# Fitting a helical minibinder to a CheW-like domain

Target, a CheW-like domain-containing protein from Gammaproteobacteria: MAQAQLPTLGQTTLLSATTGKLDVCLLPLWQKRLLLPAVTVLDVLPATGIKSPKKAKKNGLLGQILWNSEQVPVVNFEVLCGLSAASEPQKVAIIHSINHNEKLSHYAIALQAEPLAVKVKIAELEDLEKATVTAMEYLQVRYQEAMAVIPDLDALEAKILTLI

Starting binder, 66 residues: MFRRFLYLGILLYYSFMAMLRKLEEELEEAEEEDREEIEEEIEELIEEYIEEVEEIIEEYIRELRQ

Computed backbone of the complex, before any changes:
């Protein structure tokens, strides 16, 4: 059951420098969480809609899901980063591609649970400078007592393009 | 290293690009009578992004001088 009200264009500002708060989504993965601006997350769907290829692939591409009359590729972010196996996803988050490429307008990230939408002050994020990051991760941060990763969406989208 | 400005800039950029992509898609699907309004929204978004980037840079420079 999707309960999150995702922001619409007319209800969200980019980033309020005067307040220092921004709307983000924490996307629960298998070992980590992703932290993304909420405006990048368009929808959350049950993973039961994923149409998997006949031969299972170990490259992190799980298949496709239908969203708004569009077939959207579904990936496991942590498998793309080197996790060898993951259990079946529970949800997918539909992400609006940030790069202009006709072959990839939207993609989906497989999740273990419903995303959490929060309004955070940037100062509440503790930068974990000593943490090892993969090629598709910019930073690991701590929000309260929870670990999250700010992904490199340019690298992620480039990787997805090589798989589709 | 002033890493706070790095991840603030990254998140701002992602937000801007996502909103821009939504407006560009609306423009492609818009009827002729609605196109000018959407184009104005795009211009306002770009101006807002530039202003936010300038504020980040100014804050970074201010902290360097301390």
């Amino acid at each position: 059951m999707a309960q999150a009200q995702l922001p619409t264009l007319g209800q969200t500002t980019l980033l309020s420098a005067t307040t220092g708060k921004l709307d983000v989504c924490l996307l629960p993965l298998w070992q980590k969480r992703l932290l993304l601006p909420a405006v990048t997350v368009l929808d959350v769907l049950p993973a039961t809609g994923i149409k998997s290829p006949k031969k299972a692939k170990k490259n992190g591409l799980l298949g496709q899901i239908l969203w708004n009359s569009e077939q959207v590729p579904v990936v496991n972010f942590e498998v793309l980063c080197g996790l060898s196996a993951a259990s079946e996803p529970q949800k997918v988050a539909i992400i609006h591609s940030i790069n202009h490429n006709e072959k990839l307008s939207h993609y989906a990230i497989a999740l273990q649970a419903e995303p959490l939408a929060v309004k955070v002050k940037i100062a509440e994020l503790e930068d974990l400078e000593k943490a090892t990051v993969t090629a598709m991760e910019y930073l690991q941060v701590r929000y309260q007592e929870a670990m999250a990763v700010i992904p490199d969406l340019d690298a992620l989208e480039a990787k997805i393009l090589t798989l589709i | 290293m002033f890493r706070r400005f790095l991840y603030l800039g990254i998140l701002l950029y992602y937000s801007f690009m996502a909103m821009l992509r939504k407006l560009e898609e609306e423009l492609e699907e818009a009827e002729e009578e609605d196109r000018e309004e959407i184009e104005e929204e795009i211009e306002e978004l770009i101006e807002e992004y530039i202003e936010e980037v300038e504020e980040i840079i100014e804050e970074y420079i201010r902290e360097l001088r301390q």

The site runs from a nonpolar patch at target I122, L125 and L139, across target P37, V39 and T40, to target histidines H96 and H100. Helix 1 of the binder lies along this surface, while helix 2 meets the target's N-terminal loop near target L14.

The structures and outcomes here all come from computed predictions, not from measurements. Each variant is compared with the parent sequence, the best design up to that point. Target residues are always labelled as such, and all others belong to the binder.

## The middle of helix 1 and the target's N-terminal loop

Problem: What does F16→V/M19→L, in helix 1, do to predicted affinity?

Solution: It stays about the same, so the parent sequence is kept. V16 loses the phenylalanine's contact with target L14. M19 rests against target L9, L14 and V39, whereas L19 only grazes the last two. This nonpolar packing appears dispensable.

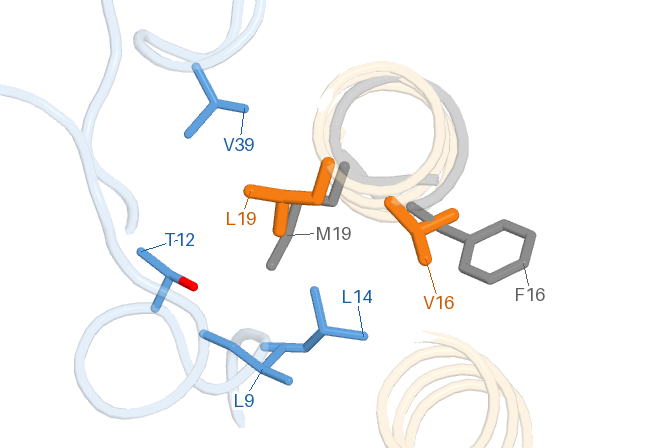
M19→L and F16→V near target L9, L14 and V39, with old side chains gray, new ones orange and target residues blue. Only one of the repeated predictions is pictured each time, with dashes for its possible hydrogen bonds; the text goes by what most predictions agree on, which may be fewer bonds.

Problem: How does I10→V/E55→D, one substitution in each helix, compare?

Solution: Predicted affinity is essentially unchanged, and neither substitution is retained. Valine, one carbon smaller than isoleucine, still lies against target Y138. Neither acid at position 55 makes a lasting target contact.

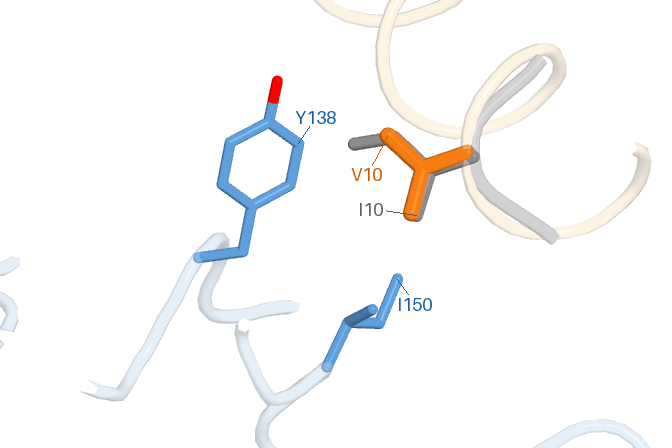
I10→V beside target Y138 and I150.

Problem: What follows from R4→M/Y14→L/E24→I, spread along helix 1?

Solution: Predicted affinity falls, and the variant is dropped. L14 still meets target P37 and L153, but loses the tyrosine's contact with target I98 and its hydrogen bonds to the backbone of target P151 and L153. I24 cannot hydrogen-bond to target H100, and M4 gives up a faint contact with target I122. Leucine's lack of a polar tip is a plausible cause, though it is not isolated.

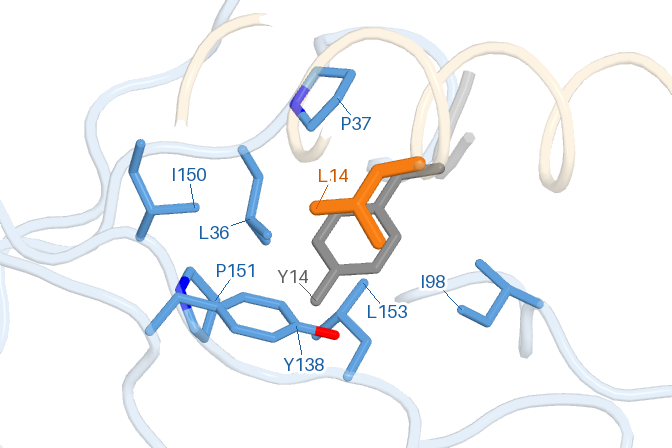
Y14→L among target P37, I98, P151 and L153.

Problem: How does the target receive A18→M/M19→F/L45→F?

Solution: This variant is predicted to bind far worse, with no reliable placement on the target. In the parent sequence, which stays, A18 sits against target V39 and T40, while M19 and L45 both touch target L14. Enlarging all three may crowd the interface.

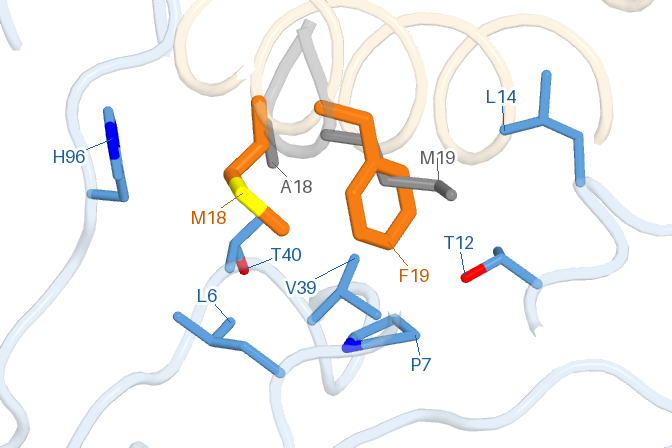
M19→F and A18→M near target L14, V39, T40 and H96.

Problem: What is the effect of M19→A/L45→R/E48→V, which spans both helices?

Solution: Predicted affinity holds level, and the parent sequence remains. All three positions let go of target L14, including the hydrogen bond from E48 to its backbone. New contacts, such as L8 with target L22 and E55 with target L15, may compensate.

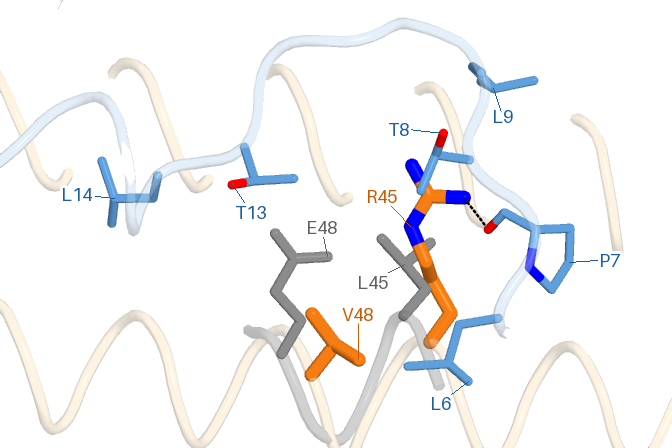
E48→V and L45→R alongside target P7, T8, L9 and L14.

## The N-terminal end of helix 1

Problem: Does Y7→F/L8→E/K22→V shift predicted affinity?

Solution: Not appreciably, so nothing is carried forward. Without a hydroxyl, F7 loses the hydrogen bond to the backbone of target L125, but its ring stays on the nonpolar patch. That bond therefore seems optional. E8 still touches target I122, and V22, like the lysine, only brushes target H96.

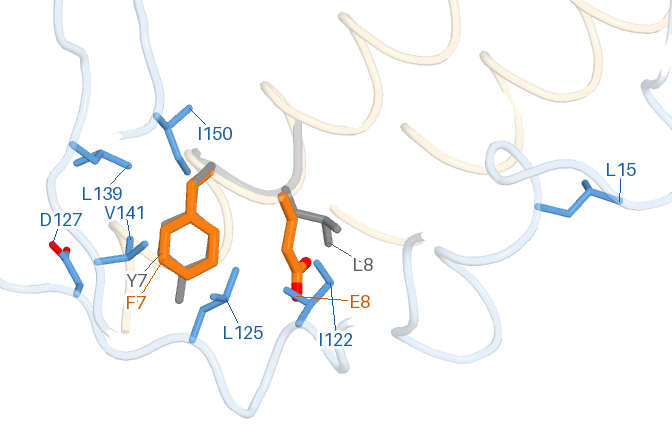
Y7→F and L8→E near target I122, L125, L139 and I150.

Problem: How does R3→W/L8→I/A18→M fare?

Solution: It is predicted to bind worse and is discarded. Tryptophan cannot reproduce the salt bridge from R3 to target D127, I8 reshapes a side chain that meets target I122, and M18 adds length near target V39 and T40. The modelled complex is too uncertain to show which matters.

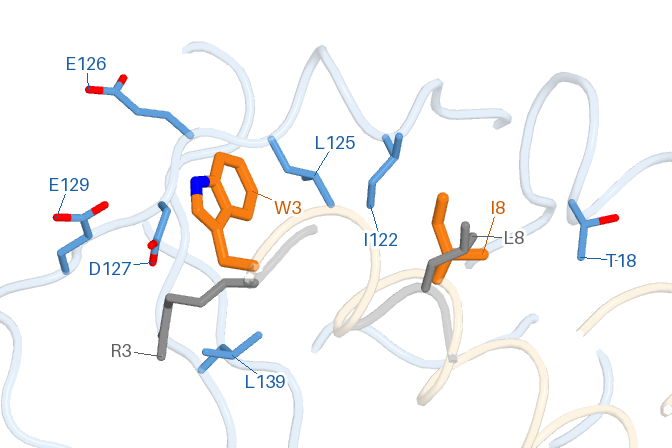
R3→W and L8→I near target I122, D127 and E129.

## From the center of the site to the target's histidines

Problem: What happens with Y14→I/A18→N/E24→Y?

Solution: Predicted affinity falls sharply, and the parent sequence stands. No dependable bound structure emerges, so any explanation is inference. Isoleucine cannot make the hydrogen bonds that Y14 forms with the target backbone, and asparagine brings a polar amide toward target V39. Y24 also replaces the acid that bonds to target H100.

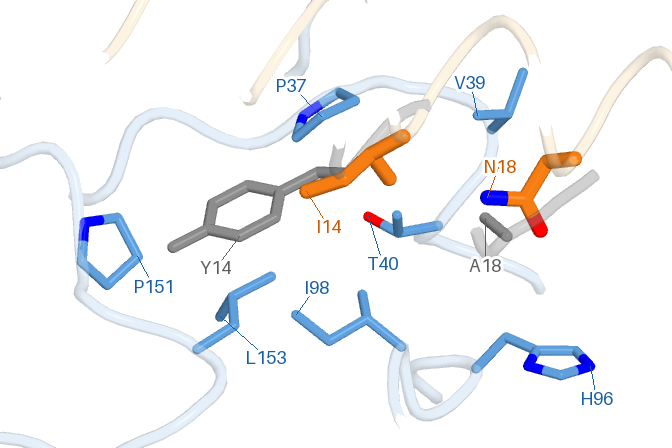
Y14→I and A18→N among target P37, V39, T40 and L153.

Problem: Where does R3→M/Y14→F/K22→R stand against the parent sequence?

Solution: It is predicted to bind worse and is set aside, its position on the target unresolved. R22 preserves the positive charge near target H96. Likelier causes are the missing hydroxyl at position 14 and the missing charge opposite target D127, but this variant cannot separate them.

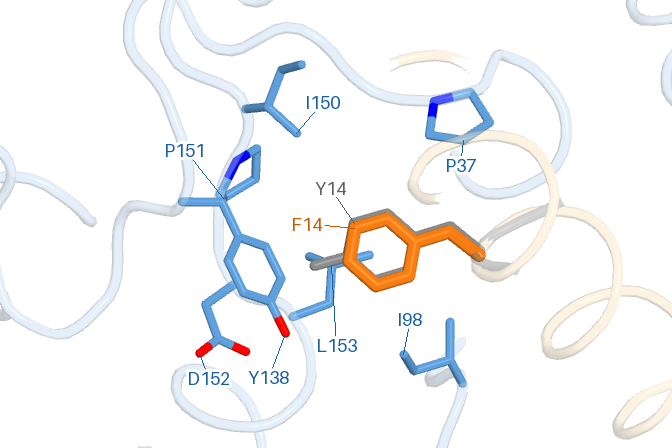
Y14→F near target P37, I98, P151 and L153.

Problem: What is predicted for Y14→L/A18→L/E48→V?

Solution: A large fall in predicted affinity rules it out, and there is no trustworthy structure to inspect. E48→V is tolerated in an earlier variant, and the earlier one containing Y14→L suffers less. That suggests leucine at position 18 fits poorly against target V39 and T40.

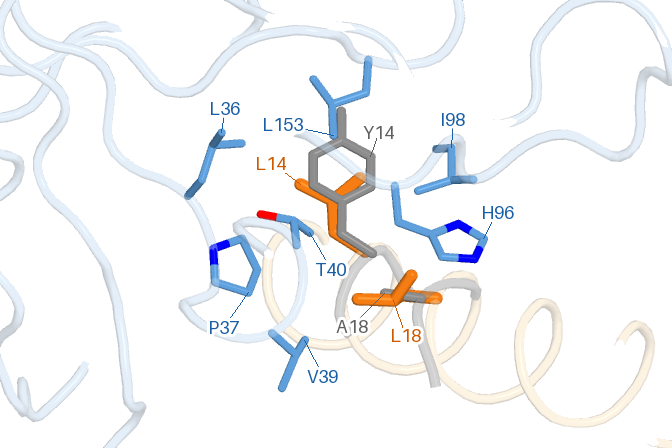
Y14→L and A18→L beside target P37, V39, T40 and L153.

Problem: What comes of replacing two helix 1 acids, E24→T/E25→A?

Solution: The variant is predicted to bind about as well as the parent sequence, which is kept. The hydrogen bonds from E24 to target H100 and from E25 to target H96 both disappear. They may be worth little because water can satisfy the same groups.

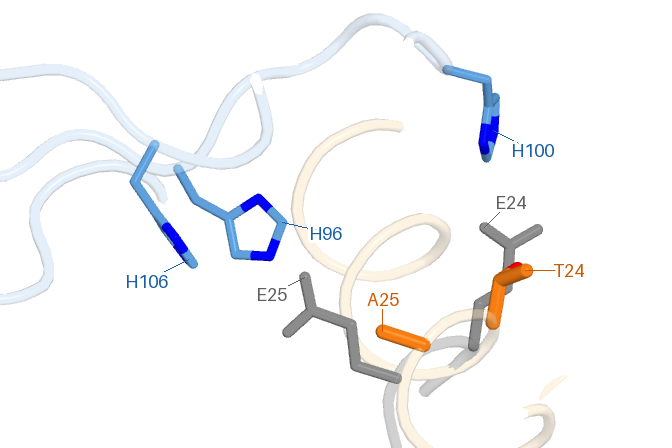
E25→A and E24→T near target H96 and H100.

Problem: How does R4→E/K22→M, replacing two basic residues, compare?

Solution: Predicted affinity rises, and this variant becomes the parent sequence. Where K22 only skims target H96, M22 settles against target L9, L42 and H96, although A18 eases away from target V39 and T40. Position 4 remains at the fringe of target I122. A flexible, uncharged chain plausibly suits the target leucines, but the charge reversal at position 4 may also contribute.

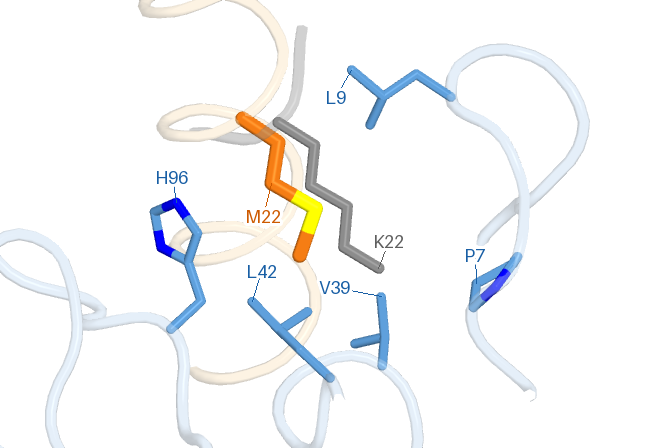
K22→M among target L9, L42 and H96.

Problem: What does Y14→Q/A18→I do at the center of the site?

Solution: Predicted affinity falls steeply, and the pair is not adopted. Q14 keeps a hydrogen bond to the backbone of target P151, but loses the one to target L153 and the contact with target I98. I18 presses on target V39, T40, H96 and I98, where alanine makes only light contact. The contacts alone do not explain so large a fall, though isoleucine may be too bulky.

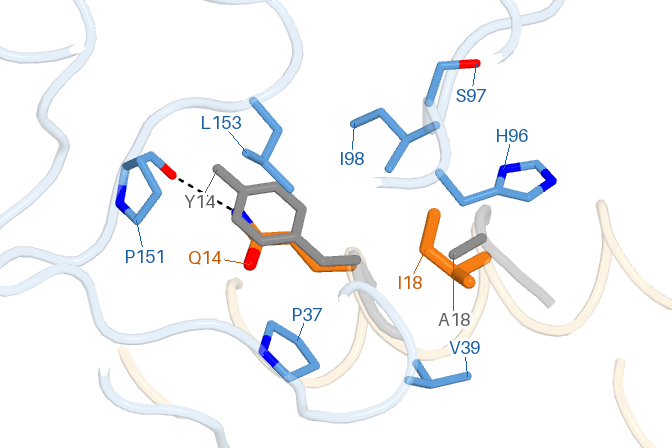
Y14→Q and A18→I near target V39, H96, P151 and L153.

## The target-facing side of helix 1

Problem: What is the outcome of Y7→M/A18→V?

Solution: The variant is predicted to bind better, and both substitutions enter the parent sequence. M7 covers target I122, L125, L139 and I150, as tyrosine does, without the backbone hydrogen bond. V18 turns alanine's light touch into packing against target V39, T40 and H96. Valine may fill a space that larger residues overfill, although its effect is not separated from that of M7.

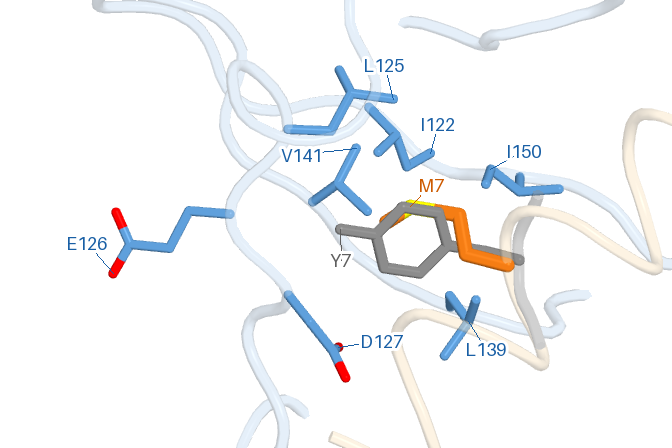
Y7→M beside target I122, L125, L139 and I150.

Problem: How does predicted affinity respond to L11→Y/Y14→Q/M17→K, on successive helical turns?

Solution: It rises, making this the new parent sequence. Y11 keeps leucine's contact with target P37, trades target L35 and I150 for target L22 and V24, and hydrogen-bonds to the backbone of target D23. Q14 covers less surface than tyrosine but still bonds to the backbone of target L153. K17 preserves methionine's contact with target I98 and adds a hydrogen bond to target N99. Elsewhere, Y13 gains one to target D154.

The new polar contacts may together outweigh the lost ring. Since Q14 is acceptable here, I18 looks the likelier source of the earlier fall with Y14→Q/A18→I, though the surrounding sequences differ.

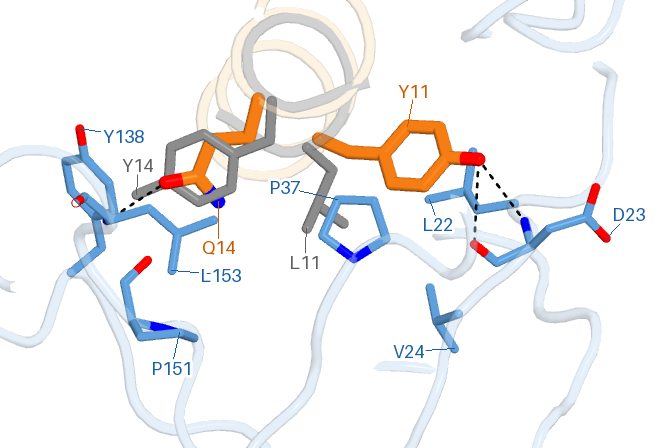
Y14→Q and L11→Y near target L22, D23, V24 and L153.

## Helix 2 and the flanks of the site

Problem: What does E37→N/Y49→I, confined to helix 2, change?

Solution: Predicted affinity falls, so the parent sequence stays. Position 37 has no stable target contact in either form, and I49 loses only a glancing one with target L14. Farther away, E55 loses a hydrogen bond to target T18, while K17 gains a salt bridge to target D154. These contacts offer no clear explanation.

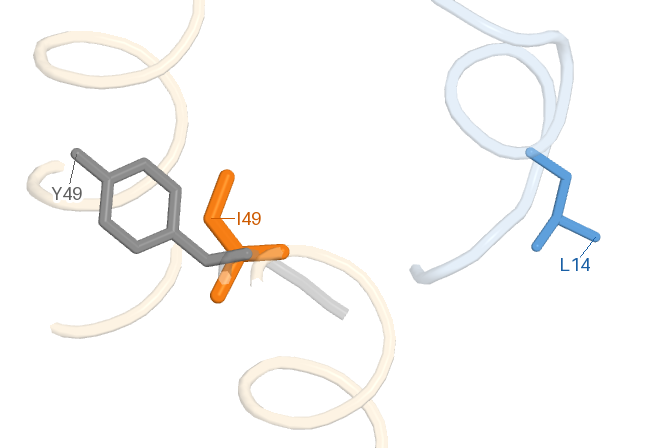
Y49→I near target L14.

Problem: How do two serines in helix 1, R21→S/M22→S, perform?

Solution: Predicted affinity is about unchanged, and they are not retained. S21 gives up arginine's hydrogen bond to target H100 but makes one to the backbone of target S97. S22 still touches target H96 and also meets target L6. E24 and E28 take up contacts with target H100, which suggests this edge can be satisfied in several ways.

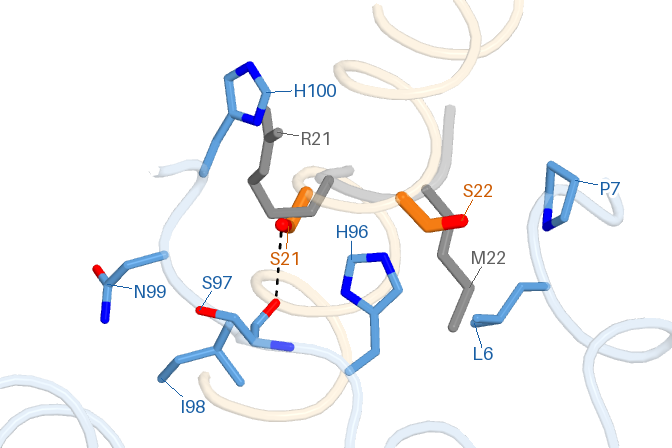
R21→S and M22→S near target L6, H96, S97 and H100.

Problem: What results from I10→M/L45→Q?

Solution: The variant is predicted to bind worse and is left behind. I10 touches target Y138 and L139, whereas M10 holds only the former, and M7 also loses target L139. On helix 2, polar Q45 scarcely reaches target L9, against which leucine rests. Thinner nonpolar packing may be responsible, perhaps mainly around position 10, since an earlier variant tolerates arginine at position 45.

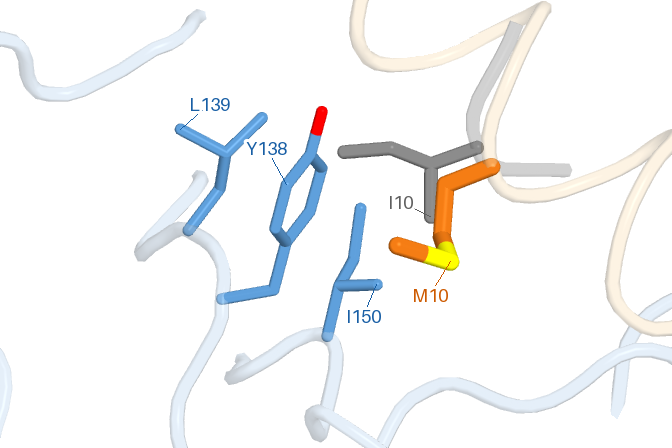
I10→M beside target Y138, L139 and I150.

Problem: How does M7→F/L8→N/E48→Y compare with the parent sequence?

Solution: Predicted affinity falls, and the substitutions are dropped. L8 lies against target A17, L22 and I122, but N8 keeps only the last. F7 exchanges target L139 for target I150, while Y48 adds a contact with target G10 and a hydrogen bond to the backbone of target L14. Lost packing at position 8 may matter here. The starting design tolerates F7 with a polar E8, but its L8 has less contact to lose.

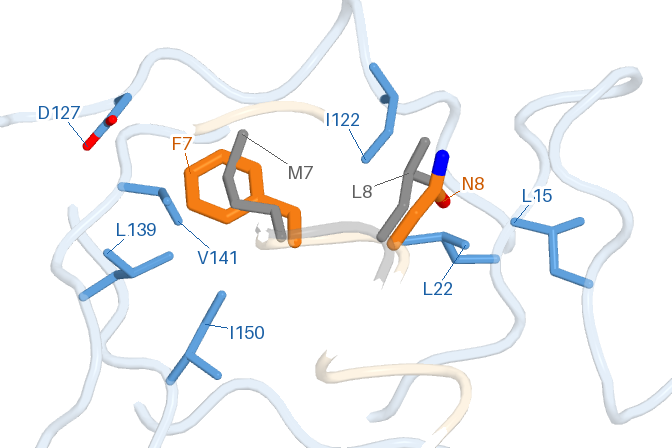
M7→F and L8→N near target L22, I122, L139 and I150.

## The whole interface

The best design overall carries R4→E/Y7→M/L11→Y/Y14→Q/M17→K/A18→V/K22→M and is predicted to bind far better than the starting binder.

Its sequence: MFREFLMLGIYLYQSFKVMLRMLEEELEEAEEEDREEIEEEIEELIEEYIEEVEEIIEEYIRELRQ

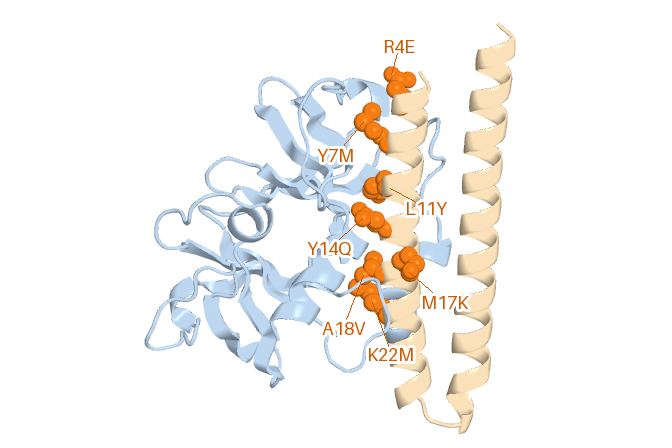
The final complex, with the target pale blue, the binder pale orange and side chains that differ from the start shown as orange spheres.

Because the substitutions come in groups, the preferences of single positions are inferences. The predictions favor a binder whose first helix carries most of the interface. Nonpolar M7, L8 and I10 cover the surface around target L22, I122, Y138 and L139, with R3 pairing with target D127 alongside.

In the middle, they favor side chains that both pack and hydrogen-bond: Y11 to the backbone of target D23, Q14 to the backbone of target L153, and K17 to target N99. Tyrosine also serves at position 14, whereas every variant with a purely nonpolar residue there is predicted to bind worse. Position 18 suits a small nonpolar residue, alanine or the valine of the best design. Positions 16, 19, 21, 22, 24 and 25 appear more forgiving.

The predictions argue against methionine, leucine, isoleucine or asparagine at position 18, against removing the polar tip at position 14, and against thinning the packing around positions 8 and 10 once it has formed. They also favor caution on helix 2, where changing residues with little direct target contact can still lower predicted affinity.